The target is a YbjN domain-containing protein from a Cyclobacteriaceae bacterium, possibly one domain of the full protein. The binder is a nanobody, and residues are numbered sequentially along each chain.

Target sequence: MKVVEIVKAYAESIEAKYSSYDETKAAVIVPIGQHRHQTVLAELRNINGVPYISLTSKISNKEAIKDKDIYERQKNLLFGKLVIEKDYLEIRAYLENTMSHDLIKEVFNEIAAFADIYEKKYTGKDIF

Starting nanobody sequence: EVQLVESGGGLVQAGGSLRLSCVASGIDFELLEIAWYRQPPGNERDWVATIDVGSTQYADSVKGRFTVSRDNAKNTLYLQMNSLEPEDTATYYCWDWFGEIWGQGTLVTVSS

Backbone model:
Amino acid sequence: MKVVEIVKAYAESIEAKYSSYDETKAAVIVPIGQHRHQTVLAELRNINGVPYISLTSKISNKEAIKDKDIYERQKNLLFGKLVIEKDYLEIRAYLENTMSHDLIKEVFNEIAAFADIYEKKYTGKDIF
Amino acid sequence: EVQLVESGGGLVQAGGSLRLSCVASGIDFELLEIAWYRQPPGNERDWVATIDVGSTQYADSVKGRFTVSRDNAKNTLYLQMNSLEPEDTATYYCWDWFGEIWGQGTLVTVSS
């Protein structure tokens, strides 16, 4: 599995903009609804000496979180996990080596859609 | 490579206003998720504000006084700072969340 190839395949399938930082990091701007977009970062990670590809989208800075019931939001996710990293609440999933292209699309779609939903719920901001 | 360059810092009297700029290069600006941080003298960096594709978020200490905006045509992120107080004195940085890249910073000094 190659990061840029996975991002390119997904982005082209939804006619979205994408770009890479390098061979280990690439991002796609996922359209969510009218005039809303959510960015998903694909990144090659090393976990205990084993390479994995993660999909991550940012929800909010941890200081902007107003909703205390973060664990209840976790129950809505099939693939993703809520994590705090780099001062942000993020939604992240790891891709399995055997995942089909269709299943990988479902992971991207979950990460993008729920990052958008939770951003509105956790920040209390409704700009739509 | 991706670079962020802040500008617009300076000396301003309390109650005044200042507008900071962060110019990005080396990647499609629309992909960037950029935040403003500040580092008061002798202290750690504090989060100030974030702008992403469709939303903005602010630290409680700056809400109502600071506004972030972006101009994709100029690859520039702005921080409009109003009603400045001496406690806003800091070096202000922009930060690219995806690339984990910091700008060089721009110093803001608010005198009483």
């Amino acid at each position: 599995m190659k990061v840029v190839e996975i991002v390119k395949a997904y982005a082209e399938s939804i006619e979205a903009k994408y770009s890479s930082y390098d061979e280990t990091k690439a991002a796609v701007i996922v359209p969510i609804g009218q005039h809303r977009h959510q960015t998903v970062l694909a990144e090659l990670r090393n976990i205990n000496g084993v390479p994995y590809i993660s999909l991550t989208s940012k929800i909010s800075n941890k200081e902007a979180i107003k909703d205390k019931d973060i664990y209840e939001r976790q129950k809505n996710l099939l693939f993703g996990k809520l994590v705090i990293e780099k001062d942000y609440l993020e939604i992240r999933a790891y891709l399995e080596n055997t995942m089909s292209h269709d299943l990988i699309k479902e992971v991207f779609n979950e990460i993008a859609a729920f990052a958008d939903i939770y951003e509105k719920k956790y920040t209390g901001k409704d700009i739509f | 490579e991706v670079q962020l360059v802040e500008s617009g810092g300076g000396l301003v009297q309390a109650g005044g206003s200042l507008r900071l700029s962060c110019v990005a290069s080396g990647i499609d600006f629309e992909l960037l998720e950029i935040a403003w941080y500040r580092q008061p003298p002798g202290n750690e960096r504090d989060w100030v504000a974030t702008i992403d594709v469709g939303s903005t978020q602010y630290a409680d200490s700056v809400k109502g006084r600071f506004t972030v905006s972006r101009d994709n045509a100029k690859n520039t992120l702005y921080l409009q700072m109003n009603s400045l107080e001496p406690e806003d004195t800091a070096t202000y940085y922009c930060w690219d969340w995806f690339g984990e890249i910091w700008g060089q910073g721009t110093l803001v000094t608010v005198s009483s």

Every structure and every effect on binding described here was computed, not measured in the laboratory.

## Trial 1: Glu30Asp/Gln57Asp/Glu100Asp

The Glu30Asp/Gln57Asp/Glu100Asp variant, set against the parent sequence, was predicted to be an equivalent binder of the target, and the parent was kept. In CDR1, Asp30 preserved the salt bridge to target Lys17. In CDR2, the Gln57 side chain had hydrogen-bonded to the backbone of target Ile59 and Asn61; Asp57 made only marginal contacts. In CDR3, Asp100 held its salt bridge to target Lys86 but lost the one to Lys25. The surviving charge pairs probably cushioned these losses.

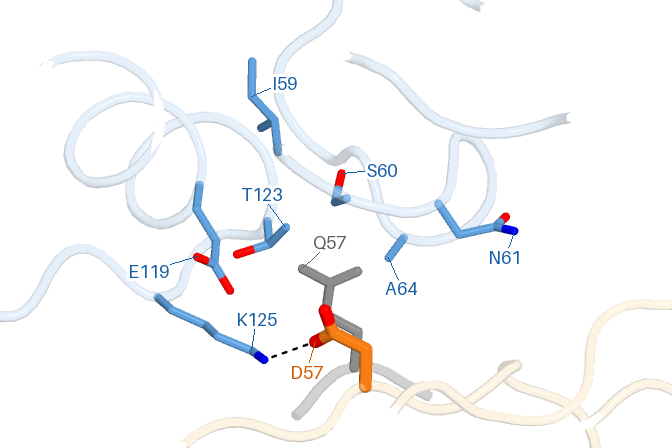
Close-up of Gln57Asp with target residues Ile59, Ser60, Asn61 and Thr123; the old side chain is gray, the new one orange and the target blue. Only one of the repeated predictions is pictured each time, with dashes for its possible hydrogen bonds; the description keeps to bonds found in a majority of the models.

## Trial 2: Leu31Ile/Glu33Gly/Glu100Arg

Leu31Ile/Glu33Gly/Glu100Arg was evaluated for its effect on binding to the target, and the predicted call was neutral; the parent sequence again stood. In CDR1, Ile31 kept the packing of Leu31 on target Tyr18, Ser19, Ala27 and Ile29, whereas Gly33 lost the hydrogen bond to Thr39 and the salt bridge to Lys58. In CDR3, Arg100 exchanged the bridges to Lys25 and Lys86 for one to Glu43. A new salt bridge between binder Asp28 and target Lys17 may have compensated in part.

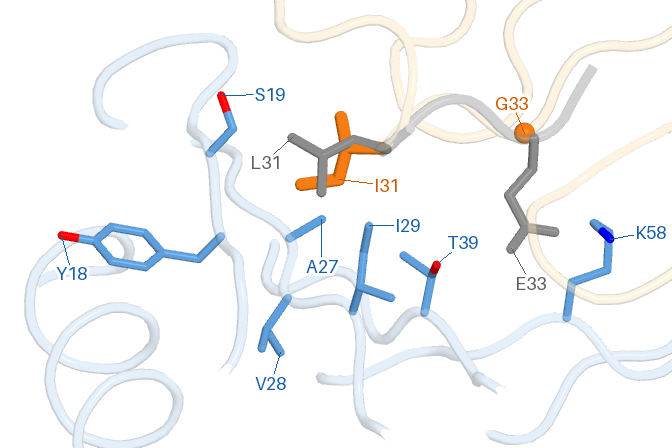
Close-up of Leu31Ile and Glu33Gly with target residues Ser19, Ala27, Ile29, Thr39 and Lys58.

## Trial 3: Asp52His/Gly54Ser/Gln57Asp/Gly99Ile

The effect of Asp52His/Gly54Ser/Gln57Asp/Gly99Ile on binding was predicted to be favorable, and all four mutations were carried forward. In CDR2, Asp52 had bridged target Lys58 while sitting close to the like-charged Glu119; His52 hydrogen-bonded to Lys58 and packed on both. Ser54 gained packing on Arg36 and a side-chain hydrogen bond to the backbone of His37, while Asp57 kept only packing on Ala64. In CDR3, Ile99 packed on Tyr21. Relief of the repulsion at Glu119 probably helped, though the mutations were not separated.

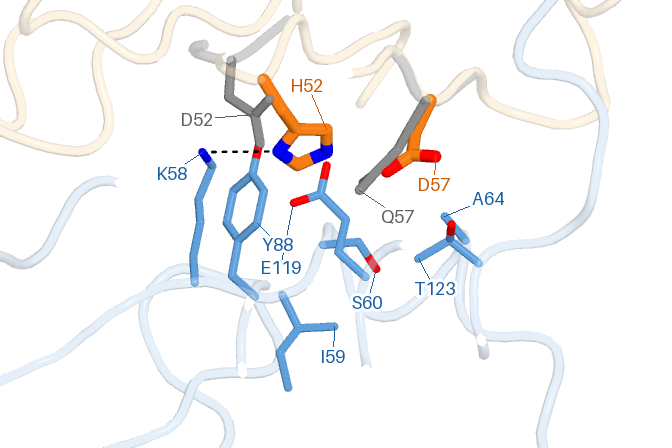
Close-up of Gln57Asp and Asp52His with target residues Lys58, Ser60, Ala64, Glu119 and Thr123.

## Trial 4: Val53Ile/Thr56Phe/Phe98Leu/Ile99Ser

Should Val53Ile/Thr56Phe/Phe98Leu/Ile99Ser be adopted, the model expected the target to be held more tightly, and all four became part of the parent sequence. In CDR2, Ile53 stayed packed on target His37, and Phe56 found a partner in Phe128 where Thr56 had none. In CDR3, Leu98 packed on Tyr21, Thr39 and Leu41, and its backbone hydrogen-bonded to Lys25. Ser99 gave up the packing of Ile99 on Tyr21. The new aromatic contact at Phe128 is a plausible contributor, not a proven one.

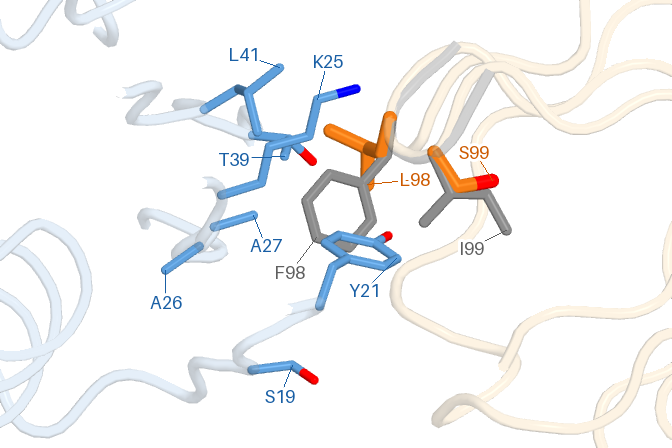
Close-up of Phe98Leu and Ile99Ser with target residues Tyr21, Lys25, Ala27, Thr39 and Leu41.

## Trial 5: Glu33Asp/Ser99Ile/Glu100Asp

The Glu33Asp/Ser99Ile/Glu100Asp variant, set against the parent sequence, was predicted to be a far weaker binder of the target, and none of it was kept. Asp33 retained the salt bridge to target Lys58 but lost the hydrogen bond to Thr39. Ile99 regained packing on Tyr21, and Asp100 held Lys86 but not Lys25. Binder His52 also lost its contacts with Lys58. The shorter side chain of Asp33 may reach the target less well, but the three mutations cannot be told apart.

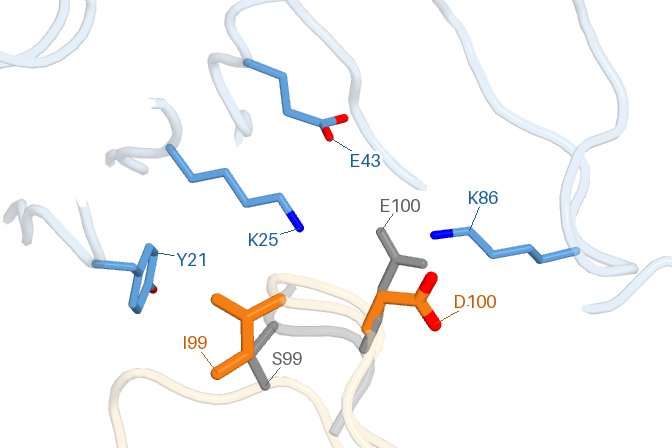
Close-up of Glu100Asp and Ser99Ile with target residues Tyr21, Lys25, Glu43 and Lys86.

## Trial 6: Glu33Asp/Phe56Thr/Ser99Ile

Glu33Asp/Phe56Thr/Ser99Ile was evaluated for its effect on binding to the target, and the predicted call was strongly unfavorable; the parent sequence stayed. Asp33 kept its packing and salt bridge with target Lys58 but again lost Thr39. Thr56 had no lasting contact where Phe56 had packed on Phe128, and Ile99 packed on Tyr21. Threonine has no ring to offer Phe128, which may explain part of the loss.

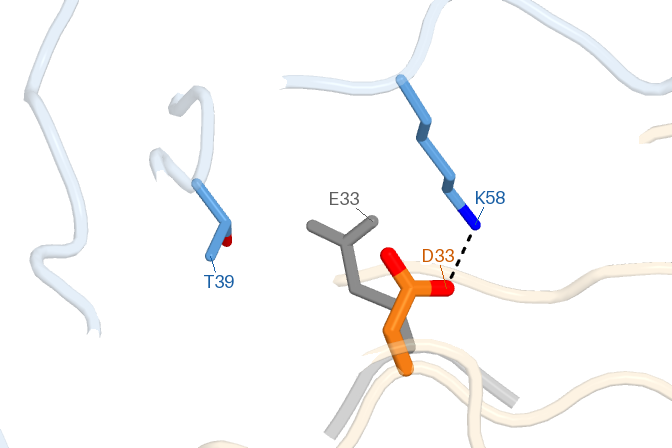
Close-up of Glu33Asp with target residues Thr39 and Lys58.

## Trial 7: Leu31Ile/Thr50Ala/Trp97Val/Ser99Tyr

The effect of Leu31Ile/Thr50Ala/Trp97Val/Ser99Tyr on binding was predicted to be severely detrimental, so the parent sequence was retained. The variant gave no dependable bound structure, and its new contacts cannot be read. In the parent, Thr50 of CDR2 hydrogen-bonded to target Tyr88. Trp97 of CDR3 packed on Leu41, Thr56, Ser57, Lys58 and Lys86 and hydrogen-bonded to Glu90. Valine is too small to cover that surface, a likely but unisolated cause.

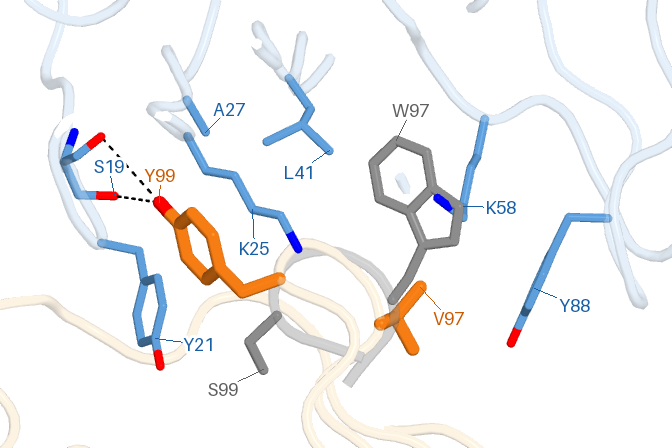
Close-up of Trp97Val and Ser99Tyr with target residues Tyr21, Lys25, Leu41, Lys58 and Tyr88.

## Trial 8: Thr50Ser/Ser55Glu/Asp57Gln

Should Thr50Ser/Ser55Glu/Asp57Gln be adopted, the model expected the target to be held far more weakly, and these CDR2 mutations were dropped. Ser50 kept the hydrogen bond to target Tyr88 but not the packing. Ser55 had hydrogen-bonded to Glu119 and Thr123; Glu55 bridged Arg36 instead and lay against Glu119. Gln57 traded packing on Thr123 for Ser60 and a side-chain hydrogen bond to the backbone of Asn61. Placing Glu55 beside the like-charged Glu119 was probably costly.

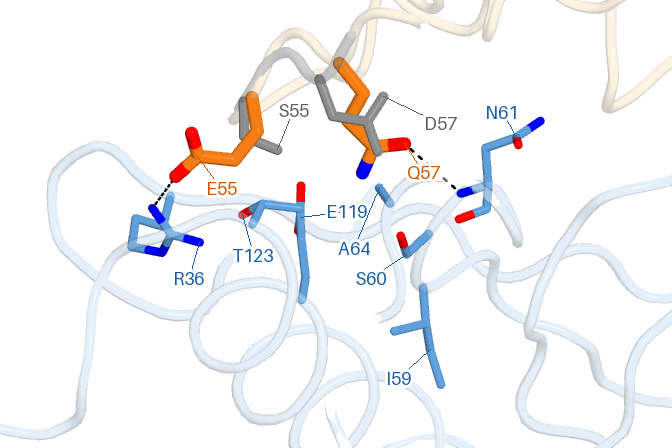
Close-up of Asp57Gln and Ser55Glu with target residues Arg36, Ser60, Asn61, Glu119 and Thr123.

## Trial 9: His52Tyr/Trp97Tyr/Ser99Tyr

The His52Tyr/Trp97Tyr/Ser99Tyr variant, set against the parent sequence, was predicted to be a far weaker binder of the target, and the parent was kept. Tyr52 still packed on target Lys58 and reached Ser60, Tyr88 and the backbone of Asn61, but left Glu119 and Thr123. Tyr97 kept only the packing on Lys58, losing the rest of the Trp97 contacts. Tyr99 packed on Tyr21. Tyrosine is aromatic but smaller than tryptophan, which may be why it fell short at position 97.

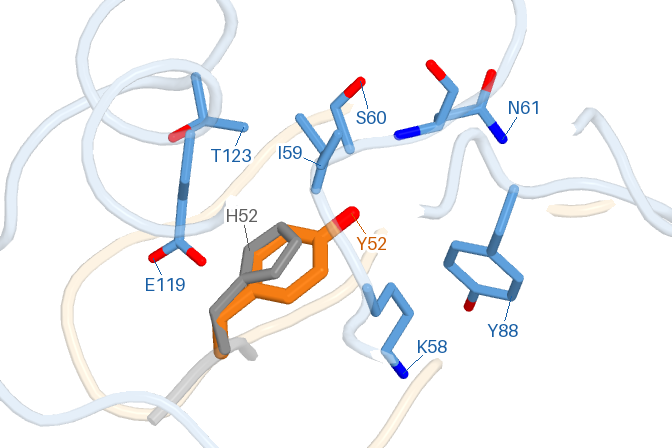
Close-up of His52Tyr with target residues Lys58, Ser60, Asn61, Tyr88 and Glu119.

## Trial 10: Asp28Gln/Phe56Ser/Trp97Gly

Asp28Gln/Phe56Ser/Trp97Gly was evaluated for its effect on binding to the target, and the predicted call was strongly unfavorable; nothing was carried forward. No trustworthy bound structure emerged, so only the parent's contacts can be described. There, Asp28 of CDR1 bridged target Lys17, Phe56 packed on Phe128, and Trp97 made its broad set of contacts. Glycine has no side chain with which to replace tryptophan, a probable factor among three.

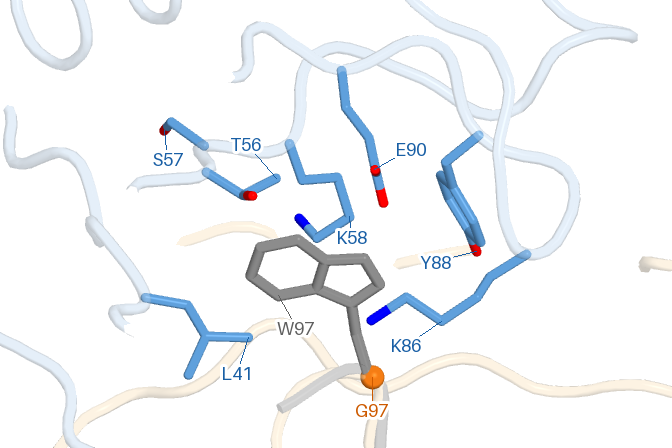
Close-up of Trp97Gly, laid onto the earlier design's pose, with target residues Leu41, Lys58, Lys86, Tyr88 and Glu90.

## Trial 11: Asp28Asn/Ser54Gly/Asp57Arg/Trp97Leu

The effect of Asp28Asn/Ser54Gly/Asp57Arg/Trp97Leu on binding was predicted to be severely detrimental, and the parent sequence remained. Again the bound structure was too uncertain to interpret. The parent had the Asp28 salt bridge to target Lys17, Ser54 contacts with Arg36 and His37, Asp57 packing on Thr123, and the Trp97 contacts. Asn28 lacks the charge to pair with Lys17, which may have contributed alongside the other changes.

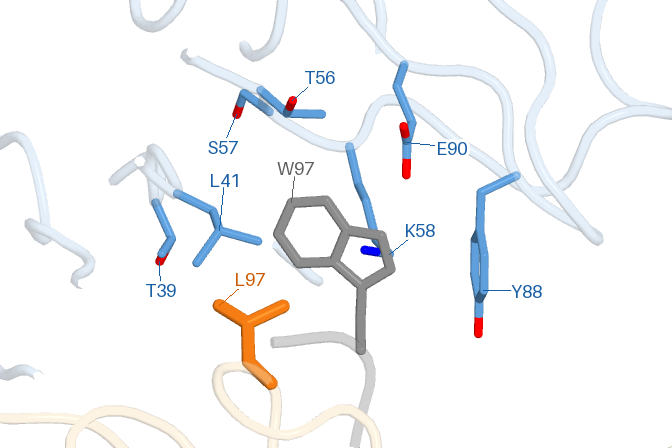
Close-up of Trp97Leu with target residues Leu41, Thr56, Lys58, Tyr88 and Glu90.

## Trial 12: Glu30Asp/Leu98Ile/Glu100Asp

Should Glu30Asp/Leu98Ile/Glu100Asp be adopted, the model expected the target to be held more tightly, and all three were carried forward. Asp30 kept the salt bridge to target Lys17. Ile98 released Thr39 and Leu41 but held Tyr21 and its backbone hydrogen bond to Lys25. Asp100 kept the bridge to Lys86, lost the one to Lys25 and no longer crowded Glu43. Elsewhere, Trp47 gained a hydrogen bond to Tyr88. Less repulsion at Glu43 may have helped.

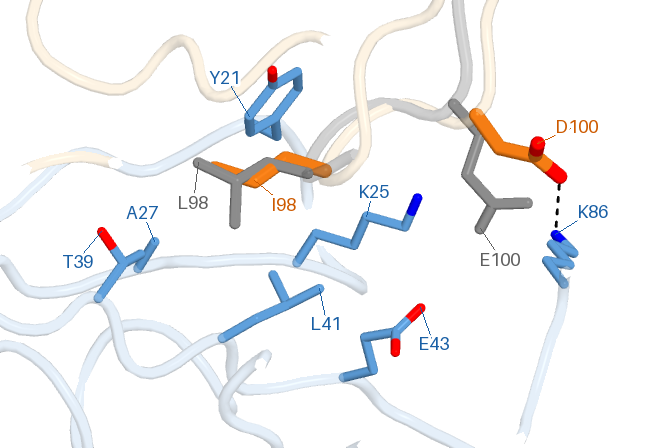
Close-up of Leu98Ile and Glu100Asp with target residues Tyr21, Lys25, Leu41, Glu43 and Lys86.

## Trial 13: Ser54Tyr/Phe56Thr/Ile98Leu/Ser99Ile

The Ser54Tyr/Phe56Thr/Ile98Leu/Ser99Ile variant, set against the parent sequence, was predicted to be a far weaker binder of the target, and the parent was kept. Its bound structure could not be relied on. The parent had Ser54 on target Arg36 and His37, Phe56 on Phe128, and Ile98 and Ser99 on Tyr21. Tyr54 is much bulkier than serine and may not fit, but any of the four could be responsible.

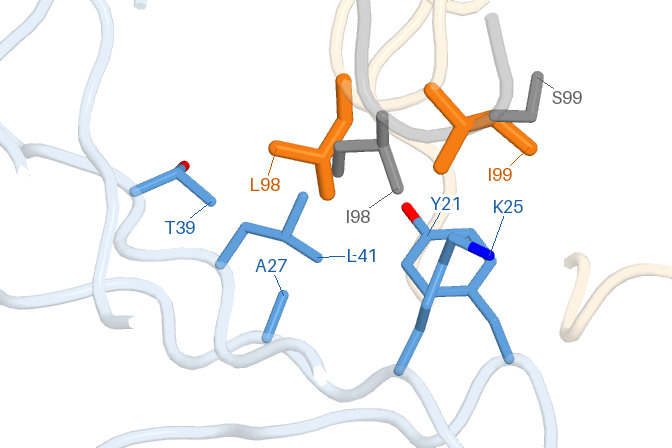
Close-up of Ile98Leu and Ser99Ile with target residues Tyr21, Lys25, Ala27, Thr39 and Leu41.

## Trial 14: Phe29Tyr/Ile53Pro/Ile98Leu

Phe29Tyr/Ile53Pro/Ile98Leu was evaluated for its effect on binding to the target, and the predicted call was unfavorable, so the parent sequence stood. Residue 29, in CDR1, had no lasting target contact before or after. Pro53 kept target His37 and added Gln38 but lost Ile29. Leu98 gained packing on Thr39 and Leu41 but lost the backbone hydrogen bond to Lys25. That lost bond may have outweighed the added packing.

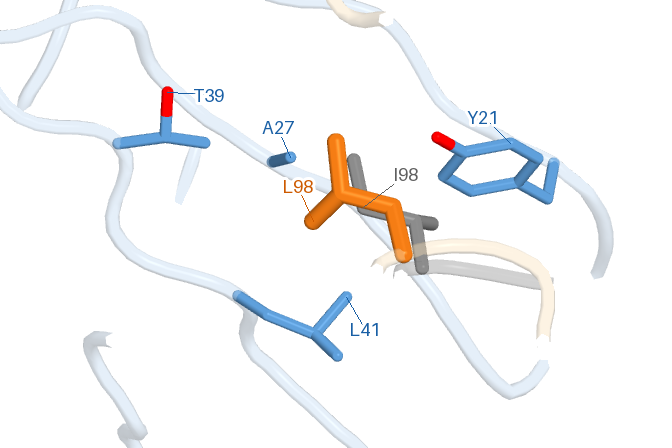
Close-up of Ile98Leu with target residues Tyr21, Ala27, Thr39 and Leu41.

## Trial 15: Glu33Asp/Ile53Lys/Ser54Thr/Asp100Gly

The effect of Glu33Asp/Ile53Lys/Ser54Thr/Asp100Gly on binding was predicted to be severely detrimental, and the mutations were discarded. Lys53 actually gained polar contacts: a salt bridge to target Glu119 and hydrogen bonds to Gln38 and the backbone of His37. Against that, Asp33 lost Thr39, Thr54 lost Arg36 and His37, and Gly100 lost Lys86. Glycine carries no charge to pair with Lys86, one likely part of the deficit.

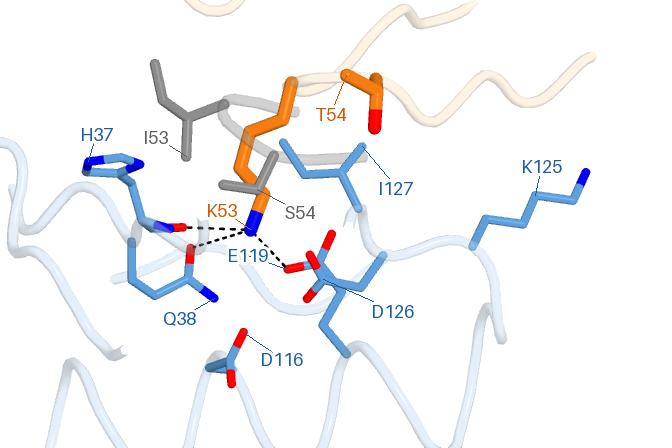
Close-up of Ile53Lys and Ser54Thr with target residues His37, Gln38, Glu119 and Lys125.

## Trial 16: Ile53Phe/Ser54Asp/Phe56His/Asp100Glu

Should Ile53Phe/Ser54Asp/Phe56His/Asp100Glu be adopted, the model expected the target to be held far more weakly, and the parent sequence was retained. Phe53 kept the packing on target Ile29 and His37. Asp54 lost Arg36 and His37, and His56 lost Phe128. Glu100 bridged both Lys25 and Lys86 but again sat near Glu43. Histidine is more polar than phenylalanine and probably a poorer partner for Phe128.

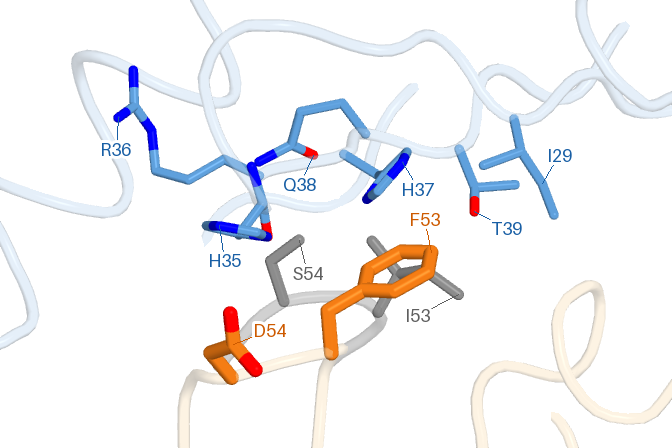
Close-up of Ile53Phe and Ser54Asp with target residues Ile29, His35, Arg36, His37 and Gln38.

## Trial 17: Glu33Asp/Ile98Leu/Ser99Ile

The Glu33Asp/Ile98Leu/Ser99Ile variant, set against the parent sequence, was predicted to be a far weaker binder of the target, and it was not kept. In the parent, Glu33 contacted target Thr39 and Lys58, Ile98 held Tyr21 and Lys25, and Ser99 packed on Tyr21. With no reliable structure for the variant, the contacts do not explain so large a loss from such modest changes.

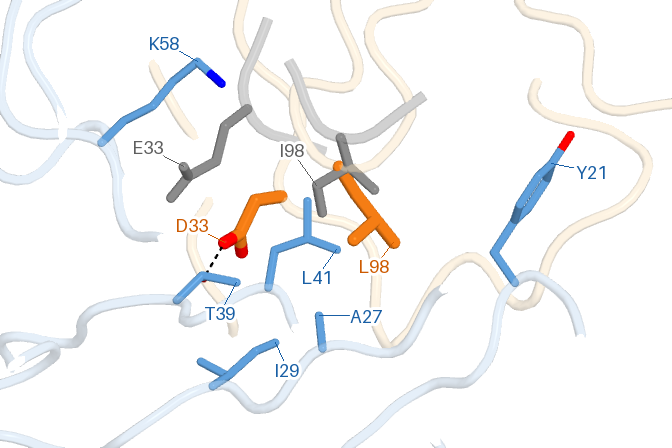
Close-up of Ile98Leu and Glu33Asp with target residues Tyr21, Ala27, Thr39, Leu41 and Lys58.

## Trial 18: Phe56Tyr/Ile98Leu/Ser99Asn/Asp100Thr

Phe56Tyr/Ile98Leu/Ser99Asn/Asp100Thr was evaluated for its effect on binding to the target, and the predicted call was strongly unfavorable; the parent sequence was kept. Tyr56 did not hold target Phe128. Leu98 packed on Tyr21 and Leu41 without the backbone hydrogen bond to Lys25, Asn99 only grazed Tyr21, and Thr100 touched nothing consistently. Uncharged Thr100 cannot replace the salt bridge to Lys86, a probable contributor.

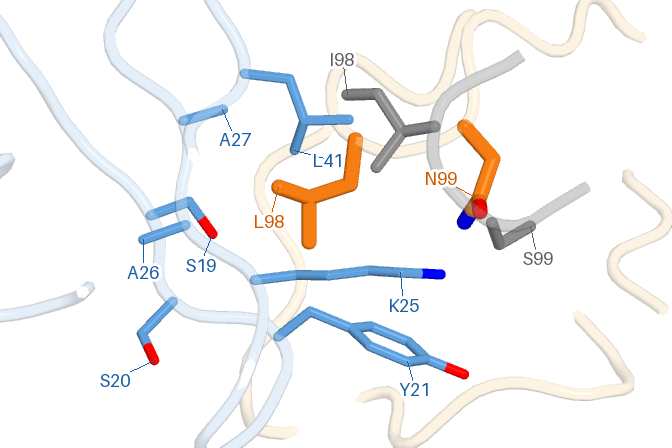
Close-up of Ile98Leu and Ser99Asn with target residues Tyr21, Lys25, Ala27 and Leu41.

## The overall best design

The best design was the one reached in trial 12. It was predicted to bind far more strongly than the starting nanobody, with moderate confidence in its modelled interface.

Final nanobody sequence: EVQLVESGGGLVQAGGSLRLSCVASGIDFDLLEIAWYRQPPGNERDWVATIHISSFDYADSVKGRFTVSRDNAKNTLYLQMNSLEPEDTATYYCWDWISDIWGQGTLVTVSS

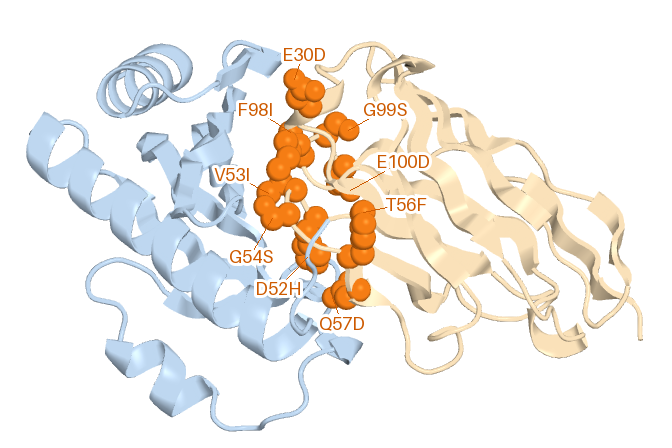
The whole final complex, with the target pale blue, the binder pale orange and the side chains that differ from the start as orange spheres.

## What this target wants from a binder

Mutations were always tested in groups, so these lessons are what the predictions favor, not proven rules for single positions.

The target presents several lysines, and the predictions favor acidic binder residues facing them: Asp28 and Asp30 toward Lys17, Glu33 toward Lys58, and Asp100 toward Lys86. Length seems to matter. Glu33Asp appeared only in far weaker variants, although Glu33Gly was tolerated in the starting background. At position 100, aspartate fared best in the later background, while arginine was neutral early on.

Two aromatic positions stand out. Trp97 covers a broad surface around Lys58 and Glu90, and valine, tyrosine, glycine and leucine all accompanied large predicted losses. Phe56 packs on Phe128, and threonine, serine, histidine and tyrosine fared no better there.

The rest of CDR2 favors His52, a hydrophobic Ile53, and small, polar Ser54 and Ser55, with Thr50 against Tyr88. In CDR3, Ile98 looks preferable to leucine, and Ser99 to isoleucine, in the final background, though isoleucine at 99 was part of an early gain.

The things to avoid are extra negative charge near target Glu119 or Glu43, loss of the charges facing the lysines, and trimming of Trp97 or Phe56. New contacts alone are a poor guide: Lys53 gained several in a variant predicted to bind far more weakly.